# Side-chain replacements in a nanobody against a Bifidobacterium XRE regulator

The target was an XRE family transcriptional regulator from Bifidobacterium, or possibly one domain of it. Its site consisted of helices and adjoining loops, with hydrophobic side chains lying among charged ones.

Target sequence: MTYENPVKDITTERIAELLKQRSITQMQYAEVLNVSQPVVSDKLAGKIVFTSKDIKKTAISLGVTTDYLFGLTDDANVIGKESYL

Starting nanobody sequence: QVQLQESGGGLVQPGGSLRLSCAASGSGLRILQTGWYRQAPGKQREQVATITIFGHTEYADSVKGRFTISRDNAKNTVYLQMNSLKPEDTAVYYCNAILTPQGDILYDSWGQGTQVTVSS

Binding was never measured, and every structure and outcome described here was computed. Residues are numbered sequentially along each chain, without an antibody numbering scheme.

In the starting model, the binder's CDR1 lay against target Glu31, Val32, Lys57 and Ile60. CDR2 covered the surface around target Ile24, Ser61 and Leu62, while CDR3 reached target Lys53, Lys57 and Ile60. Each variant was made from, and compared with, the best design so far, called the incumbent.

## Variant 1: F54V

In simulations of the complex, the F54V variant was predicted to bind less favorably than the incumbent. Phe54 in CDR2 had nestled among target Ile24, Gln28, Val32, Ser61 and Leu62, whereas valine reached only Ile24. Binder Leu32 and Ile53 also lost contacts. Valine was probably too short to fill this largely hydrophobic patch, and phenylalanine was retained.

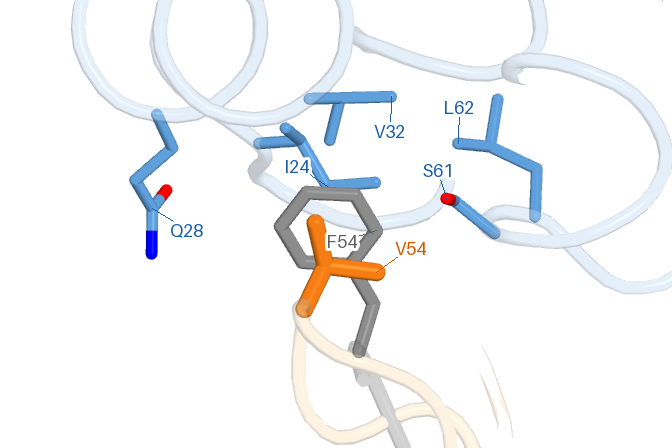
F54V is shown with the old side chain in gray, the new one in orange, and target Ile24, Gln28, Val32, Ser61 and Leu62 in blue. Each close-up shows one of several predicted models, with close polar atoms joined by dashes; the description keeps to bonds found in a majority of the models.

## Variant 2: Q33Y

The Q33Y variant was predicted to engage the target about as strongly as the incumbent did. Gln33 in CDR1 had hydrogen-bonded to the backbone of target Ile60. Tyrosine instead rested against target Ile60, Lys81 and Tyr84, and binder Asp108 gained a salt bridge to that lysine. The gains may simply have offset the lost bond. Gln33 stayed.

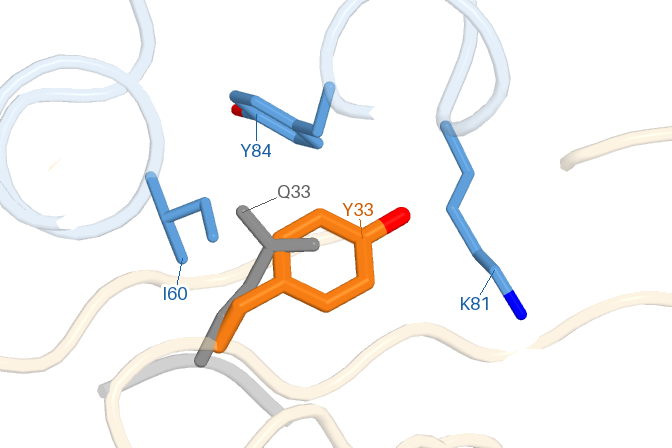
Q33Y is shown beside target Ile60, Lys81 and Tyr84.

## Variant 3: I98Y

Once I98Y was introduced, the modelled interaction strengthened. This CDR3 position touched target Ile60 both before and after. Binder Leu32 shifted from target Ile60 to Ser61, and binder Gly103 lost its backbone hydrogen bond to target Lys57. A broad ring may have covered the isoleucine better, although the contacts alone did not explain the gain. This variant became the incumbent.

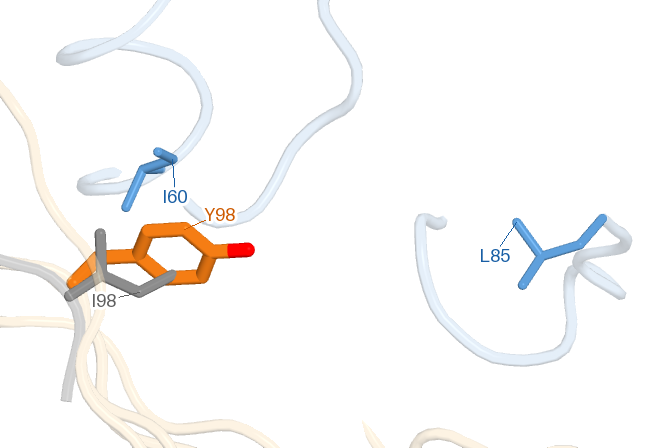
I98Y is shown with target Ile60 and Leu85.

## Variant 4: H56Y

The H56Y variant was computed to bind less favorably than the incumbent. His56 in CDR2 had contacted target Arg22 and Gly63. Tyrosine kept only the arginine, and binder Leu32 lost touch with target Ser61. The larger ring may have fitted this arrangement less well, and it was not adopted.

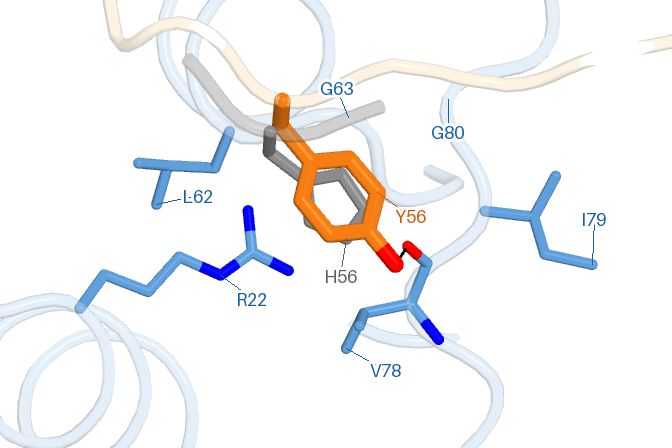
H56Y is shown near target Arg22, Leu62 and Gly63.

## Variant 5: F54R

The F54R variant was predicted to engage the target far less strongly than the incumbent did. It yielded no reliable model of the complex, so new contacts could not be assigned. A plausible cause was the cost of burying a charge where the CDR2 ring had met target Ile24, Val32 and Leu62. The replacement was discarded.

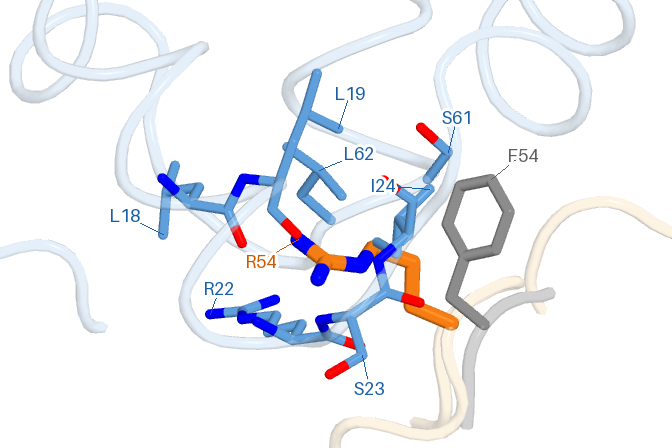
F54R, laid onto the earlier design's pose, is shown near target Arg22, Ile24, Ser61 and Leu62.

## Variant 6: F54V

Once F54V was introduced alongside Tyr98, the computed interaction weakened greatly. Valine again touched only target Ile24, while binder Leu32 lost target Val32 and Ser61. A new hydrogen bond from binder His56 to target Arg22 apparently could not make up for the missing packing, and the incumbent stood.

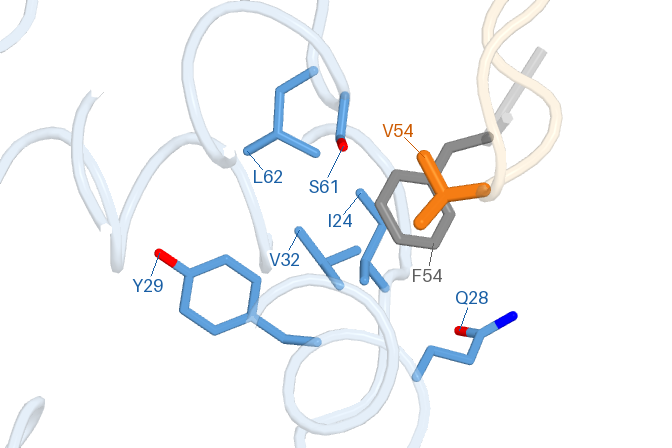
F54V is shown among target Ile24, Gln28, Tyr29, Val32, Ser61 and Leu62.

## Variant 7: Y59R

In the modelled complex, the Y59R variant bound about as favorably as the incumbent. Tyr59 in CDR2 had only grazed target Ile79, and arginine found no lasting partner. There seemed to be little to lose at this peripheral position, and the replacement was not kept.

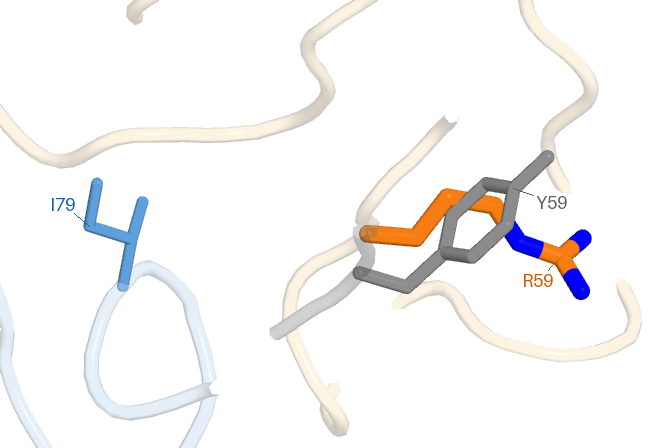
Y59R is shown with target Ile79.

## Variant 8: F54N

The F54N variant was predicted to engage the target much less strongly than the incumbent did, and was dropped. The binder could not be placed with confidence. Asparagine is uncharged but small and polar, so the result suggested that losing the large hydrophobic surface was damaging even without an added charge.

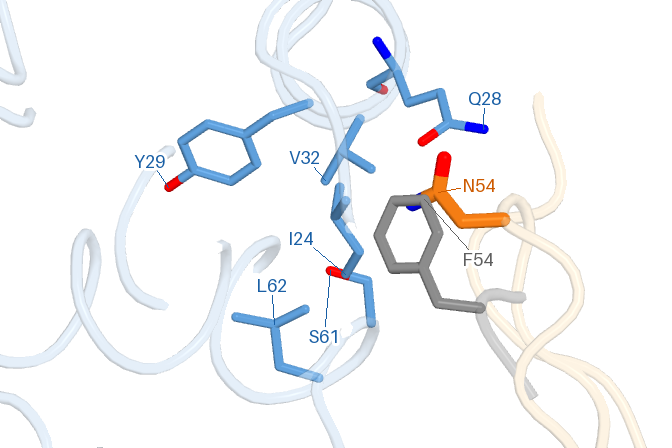
F54N is shown near target Ile24, Val32, Ser61 and Leu62.

## Variant 9: Y98F

With Y98F introduced, the modelled interaction persisted essentially unaltered. Phenylalanine preserved the CDR3 contact with target Ile60 and also reached target Lys81 and Tyr84. Because it lacks only tyrosine's hydroxyl, the ring was the likelier source of the earlier gain. Tyr98 remained.

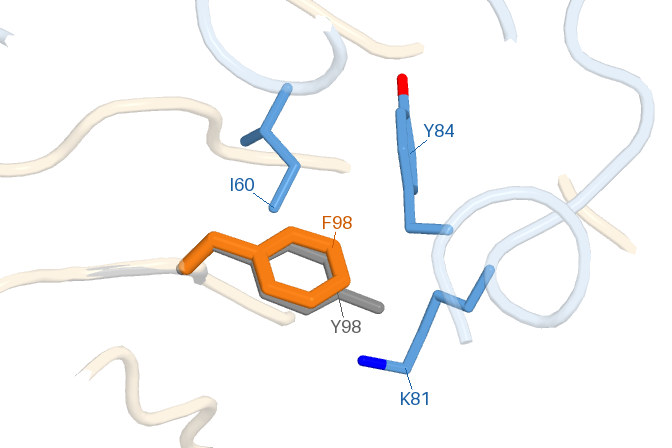
Y98F is shown beside target Ile60, Lys81 and Tyr84.

## Variant 10: Y59I

In simulations, the Y59I variant was predicted to bind roughly as favorably as the incumbent. Like tyrosine, isoleucine merely brushed target Ile79. A branched hydrophobic side chain thus appeared no more useful here than a charged one, and the incumbent was unchanged.

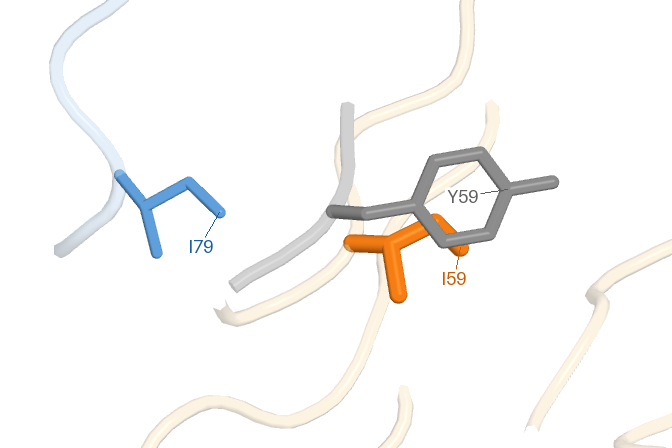
Y59I is shown with target Ile79.

## Variant 11: E58D

The E58D variant was computed to engage the target about as strongly as the incumbent did. Glu58 in CDR2 had made glancing contact with target loop residues Gly63, Asn77 and Ile79, and the shorter aspartate settled against that isoleucine. Shortening the side chain while keeping its charge brought no clear benefit and was not carried forward.

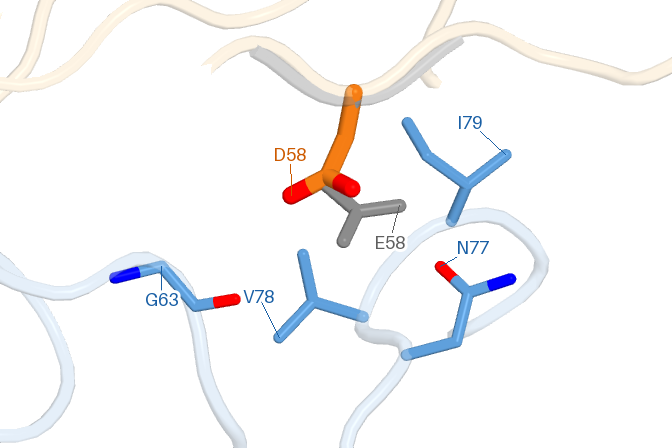
E58D is shown with target Gly63, Asn77, Val78 and Ile79.

## Variant 12: R30G+E58D+Y59N

After R30G+E58D+Y59N was introduced, the predicted interaction stayed much the same. In CDR1, glycine gave up the packing and hydrogen bond between Arg30 and target Glu31. In CDR2, Asp58 hydrogen-bonded to the backbone of target Val78, while Asn59 had no stable partner. Binder Gly103 regained its bond to target Lys57. Losses and gains may have cancelled, or each may have been small. None of the replacements was kept.

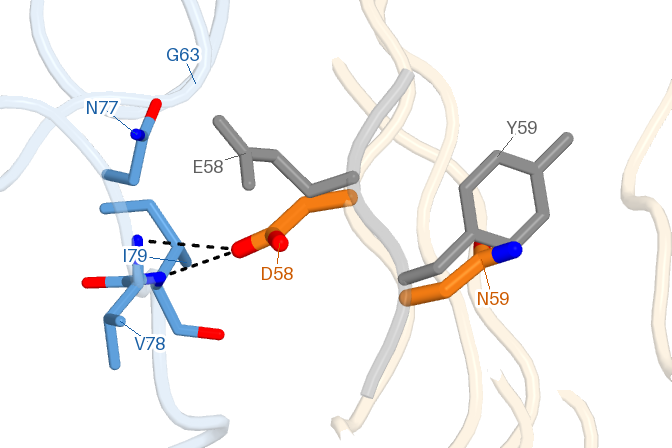
E58D and Y59N are shown with target Gly63, Asn77, Val78 and Ile79.

## Variant 13: F54L

In the simulated complex, the F54L variant was predicted to bind less favorably than the incumbent. Leucine reached the same target residues as phenylalanine, but binder Leu32 lost target Val32 and Ser61. New hydrogen bonds from binder His56 and Asn96 did not compensate. Touching the same neighbors need not mean fitting them equally well, and the flat ring probably filled the space better. Phe54 stayed.

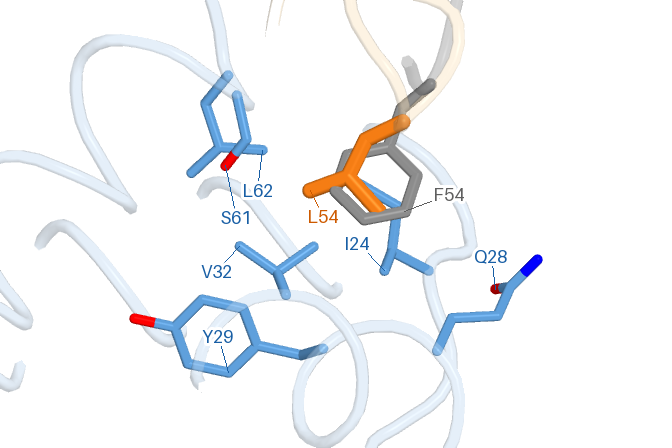
F54L is shown among target Ile24, Gln28, Val32, Ser61 and Leu62.

## Variant 14: E58Q

The E58Q variant was predicted to engage the target more strongly than the incumbent did. Where glutamate had skimmed the loops, binder Gln58 hydrogen-bonded to the backbones of target Gly63 and Val78 and leaned on target Ile79. Glutamine has the same reach as glutamate, but its neutral amide can donate hydrogen bonds to backbone carbonyls. That difference may explain why it helped when aspartate had not. The new incumbent carried E58Q+I98Y.

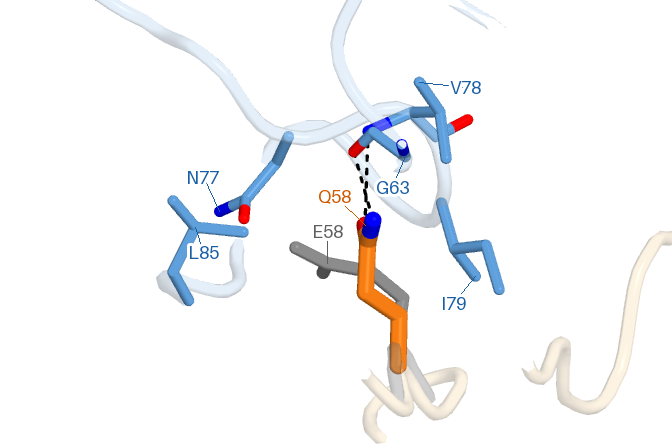
E58Q is shown with target Gly63, Asn77, Val78, Ile79 and Leu85.

## Variant 15: R30L+T52S+F54L

Once R30L+T52S+F54L was introduced, the modelled interaction weakened sharply. Binder Leu30 still touched target Glu31. Binder Ser52 kept the hydrogen bond to the backbone of target Ser61 but lost target Leu62, and binder Leu54 missed target Gln28. The bond from binder Gln33 to target Ile60 also disappeared. F54L had been unfavorable alone and probably contributed, but the shares could not be separated. The set was rejected.

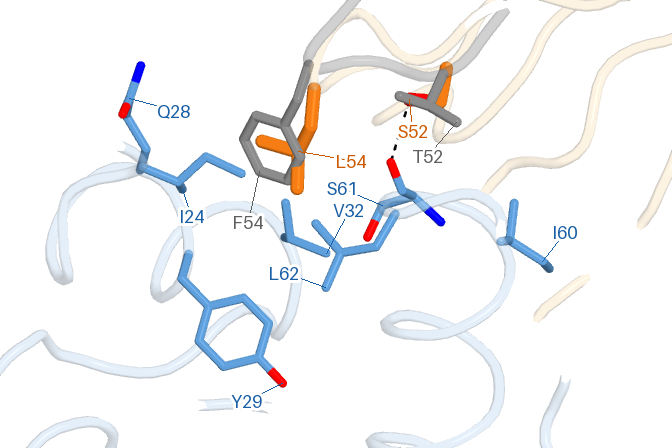
F54L and T52S are shown near target Ile24, Gln28, Val32, Ser61 and Leu62.

## Variant 16: R30A+F54M+D104T

In simulations, the R30A+F54M+D104T variant was predicted to bind far less favorably than the incumbent and gave no dependable binding geometry. It removed the CDR1 arginine beside target Glu31, the CDR2 ring, and the CDR3 carboxylate that had formed a salt bridge with target Lys57. Any of these losses could have mattered, and the incumbent was retained.

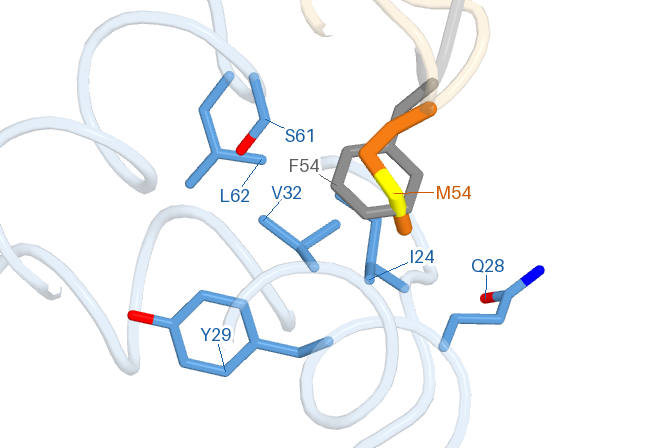
F54M is shown near target Ile24, Val32, Ser61 and Leu62.

## Variant 17: Y59F+I105E+D108E

The Y59F+I105E+D108E variant was predicted to engage the target more strongly than the incumbent did. In CDR3, Ile105 had lacked a consistent partner, whereas Glu105 formed a salt bridge with target Lys53. Binder Phe59 still only grazed target Ile79, and binder position 108 made no lasting contact with either side chain. Binder Gln33 gained a hydrogen bond to target Tyr84. The salt bridge offered a plausible explanation, but no variant isolated it. All three replacements entered the incumbent.

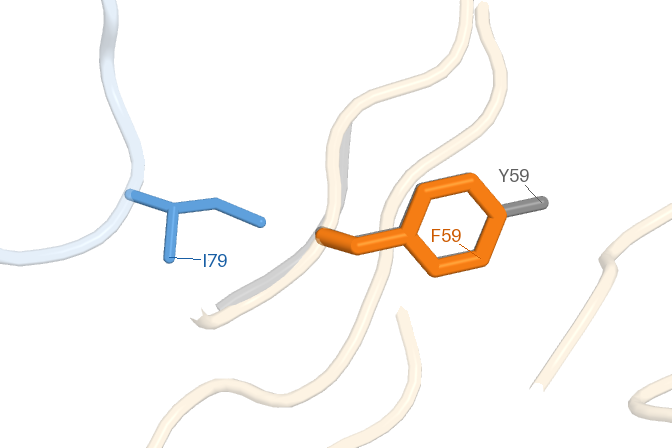
Y59F is shown with target Ile79.

## Variant 18: L32F+I53W+F54T

With L32F+I53W+F54T introduced, the computed interaction weakened greatly. Phe32 in CDR1 kept target Val32 and Ser61 but lost target Lys57 and Ile60. In CDR2, Thr54 reached only target Ile24, while Trp53 spread beyond target Ser61 over much of the vacated patch. Binder Thr52 lost its hydrogen bond to that serine. A neighboring aromatic residue apparently could not stand in for Phe54 in this combination, which was discarded.

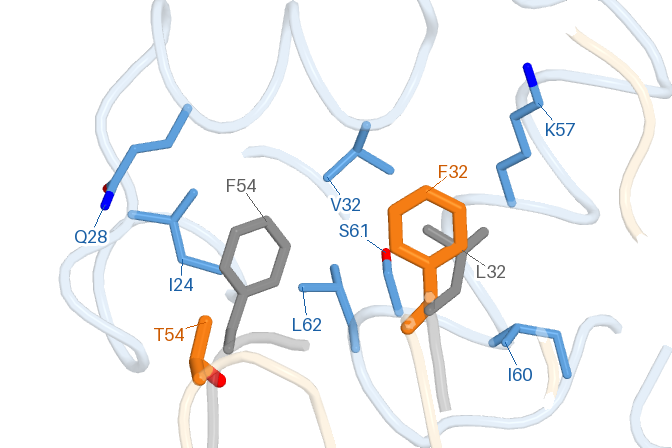
L32F and F54T are shown near target Ile24, Val32, Lys57, Ile60 and Ser61.

## Variant 19: H56Y

In the modelled complex, the H56Y variant bound about as favorably as the incumbent. Both CDR2 rings lay against target Arg22, although binder Gln33 lost its bond to target Tyr84. Histidine here had no packing against target Gly63 to forfeit, which may explain why the replacement cost less than before. His56 was kept.

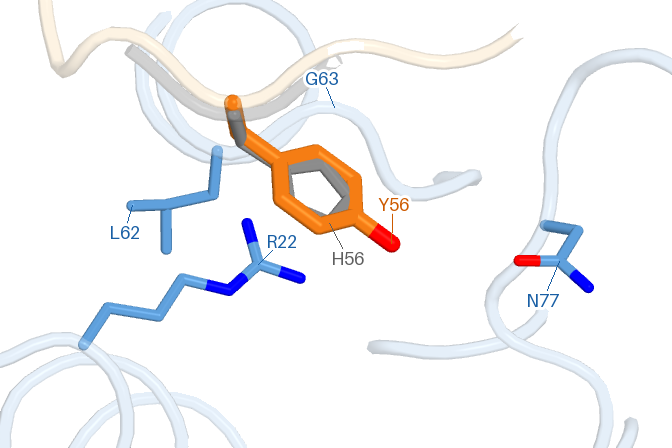
H56Y is shown with target Arg22, Leu62, Gly63 and Asn77.

## The resulting design

The best design overall was variant 17, carrying E58Q+Y59F+I98Y+I105E+D108E. It was predicted to bind far more favorably than the starting nanobody, and its interface was modelled with confidence.

Final sequence: QVQLQESGGGLVQPGGSLRLSCAASGSGLRILQTGWYRQAPGKQREQVATITIFGHTQFADSVKGRFTISRDNAKNTVYLQMNSLKPEDTAVYYCNAYLTPQGDELYESWGQGTQVTVSS

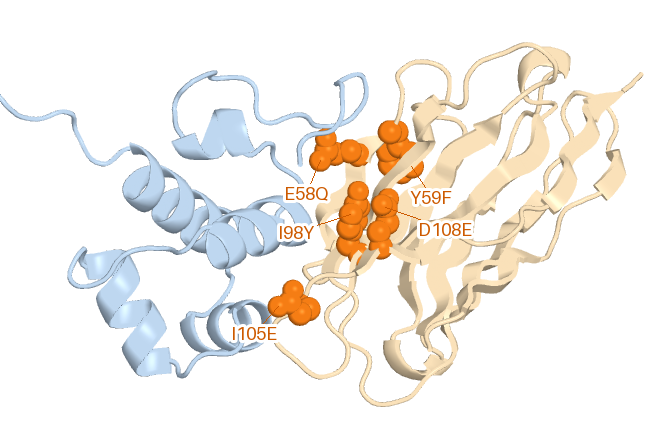
The whole final complex is shown with the target in pale blue, the binder in pale orange, and side chains that differ from the start as orange spheres.

## What the target wanted from a binder

Above all, the predictions favored phenylalanine at binder position 54, against target Ile24, Val32 and Leu62. They also favored an aromatic ring at binder position 98, over target Ile60, and glutamine at binder position 58, within reach of the target's loop backbone. Acidic residues at binder positions 104 and 105 complemented target Lys57 and Lys53, though neither was tested alone.

Binder position 59 tolerated varied chemistry, while tyrosine at binder position 56 was at best neutral. Unfavorable variants often disturbed the packing of binder Leu32, and some broke the bonds from binder Gln33 or Thr52 to the target backbone. The clearest thing to avoid was giving up the ring of binder Phe54, since every variant with an aliphatic, polar or charged side chain there was predicted to bind less well.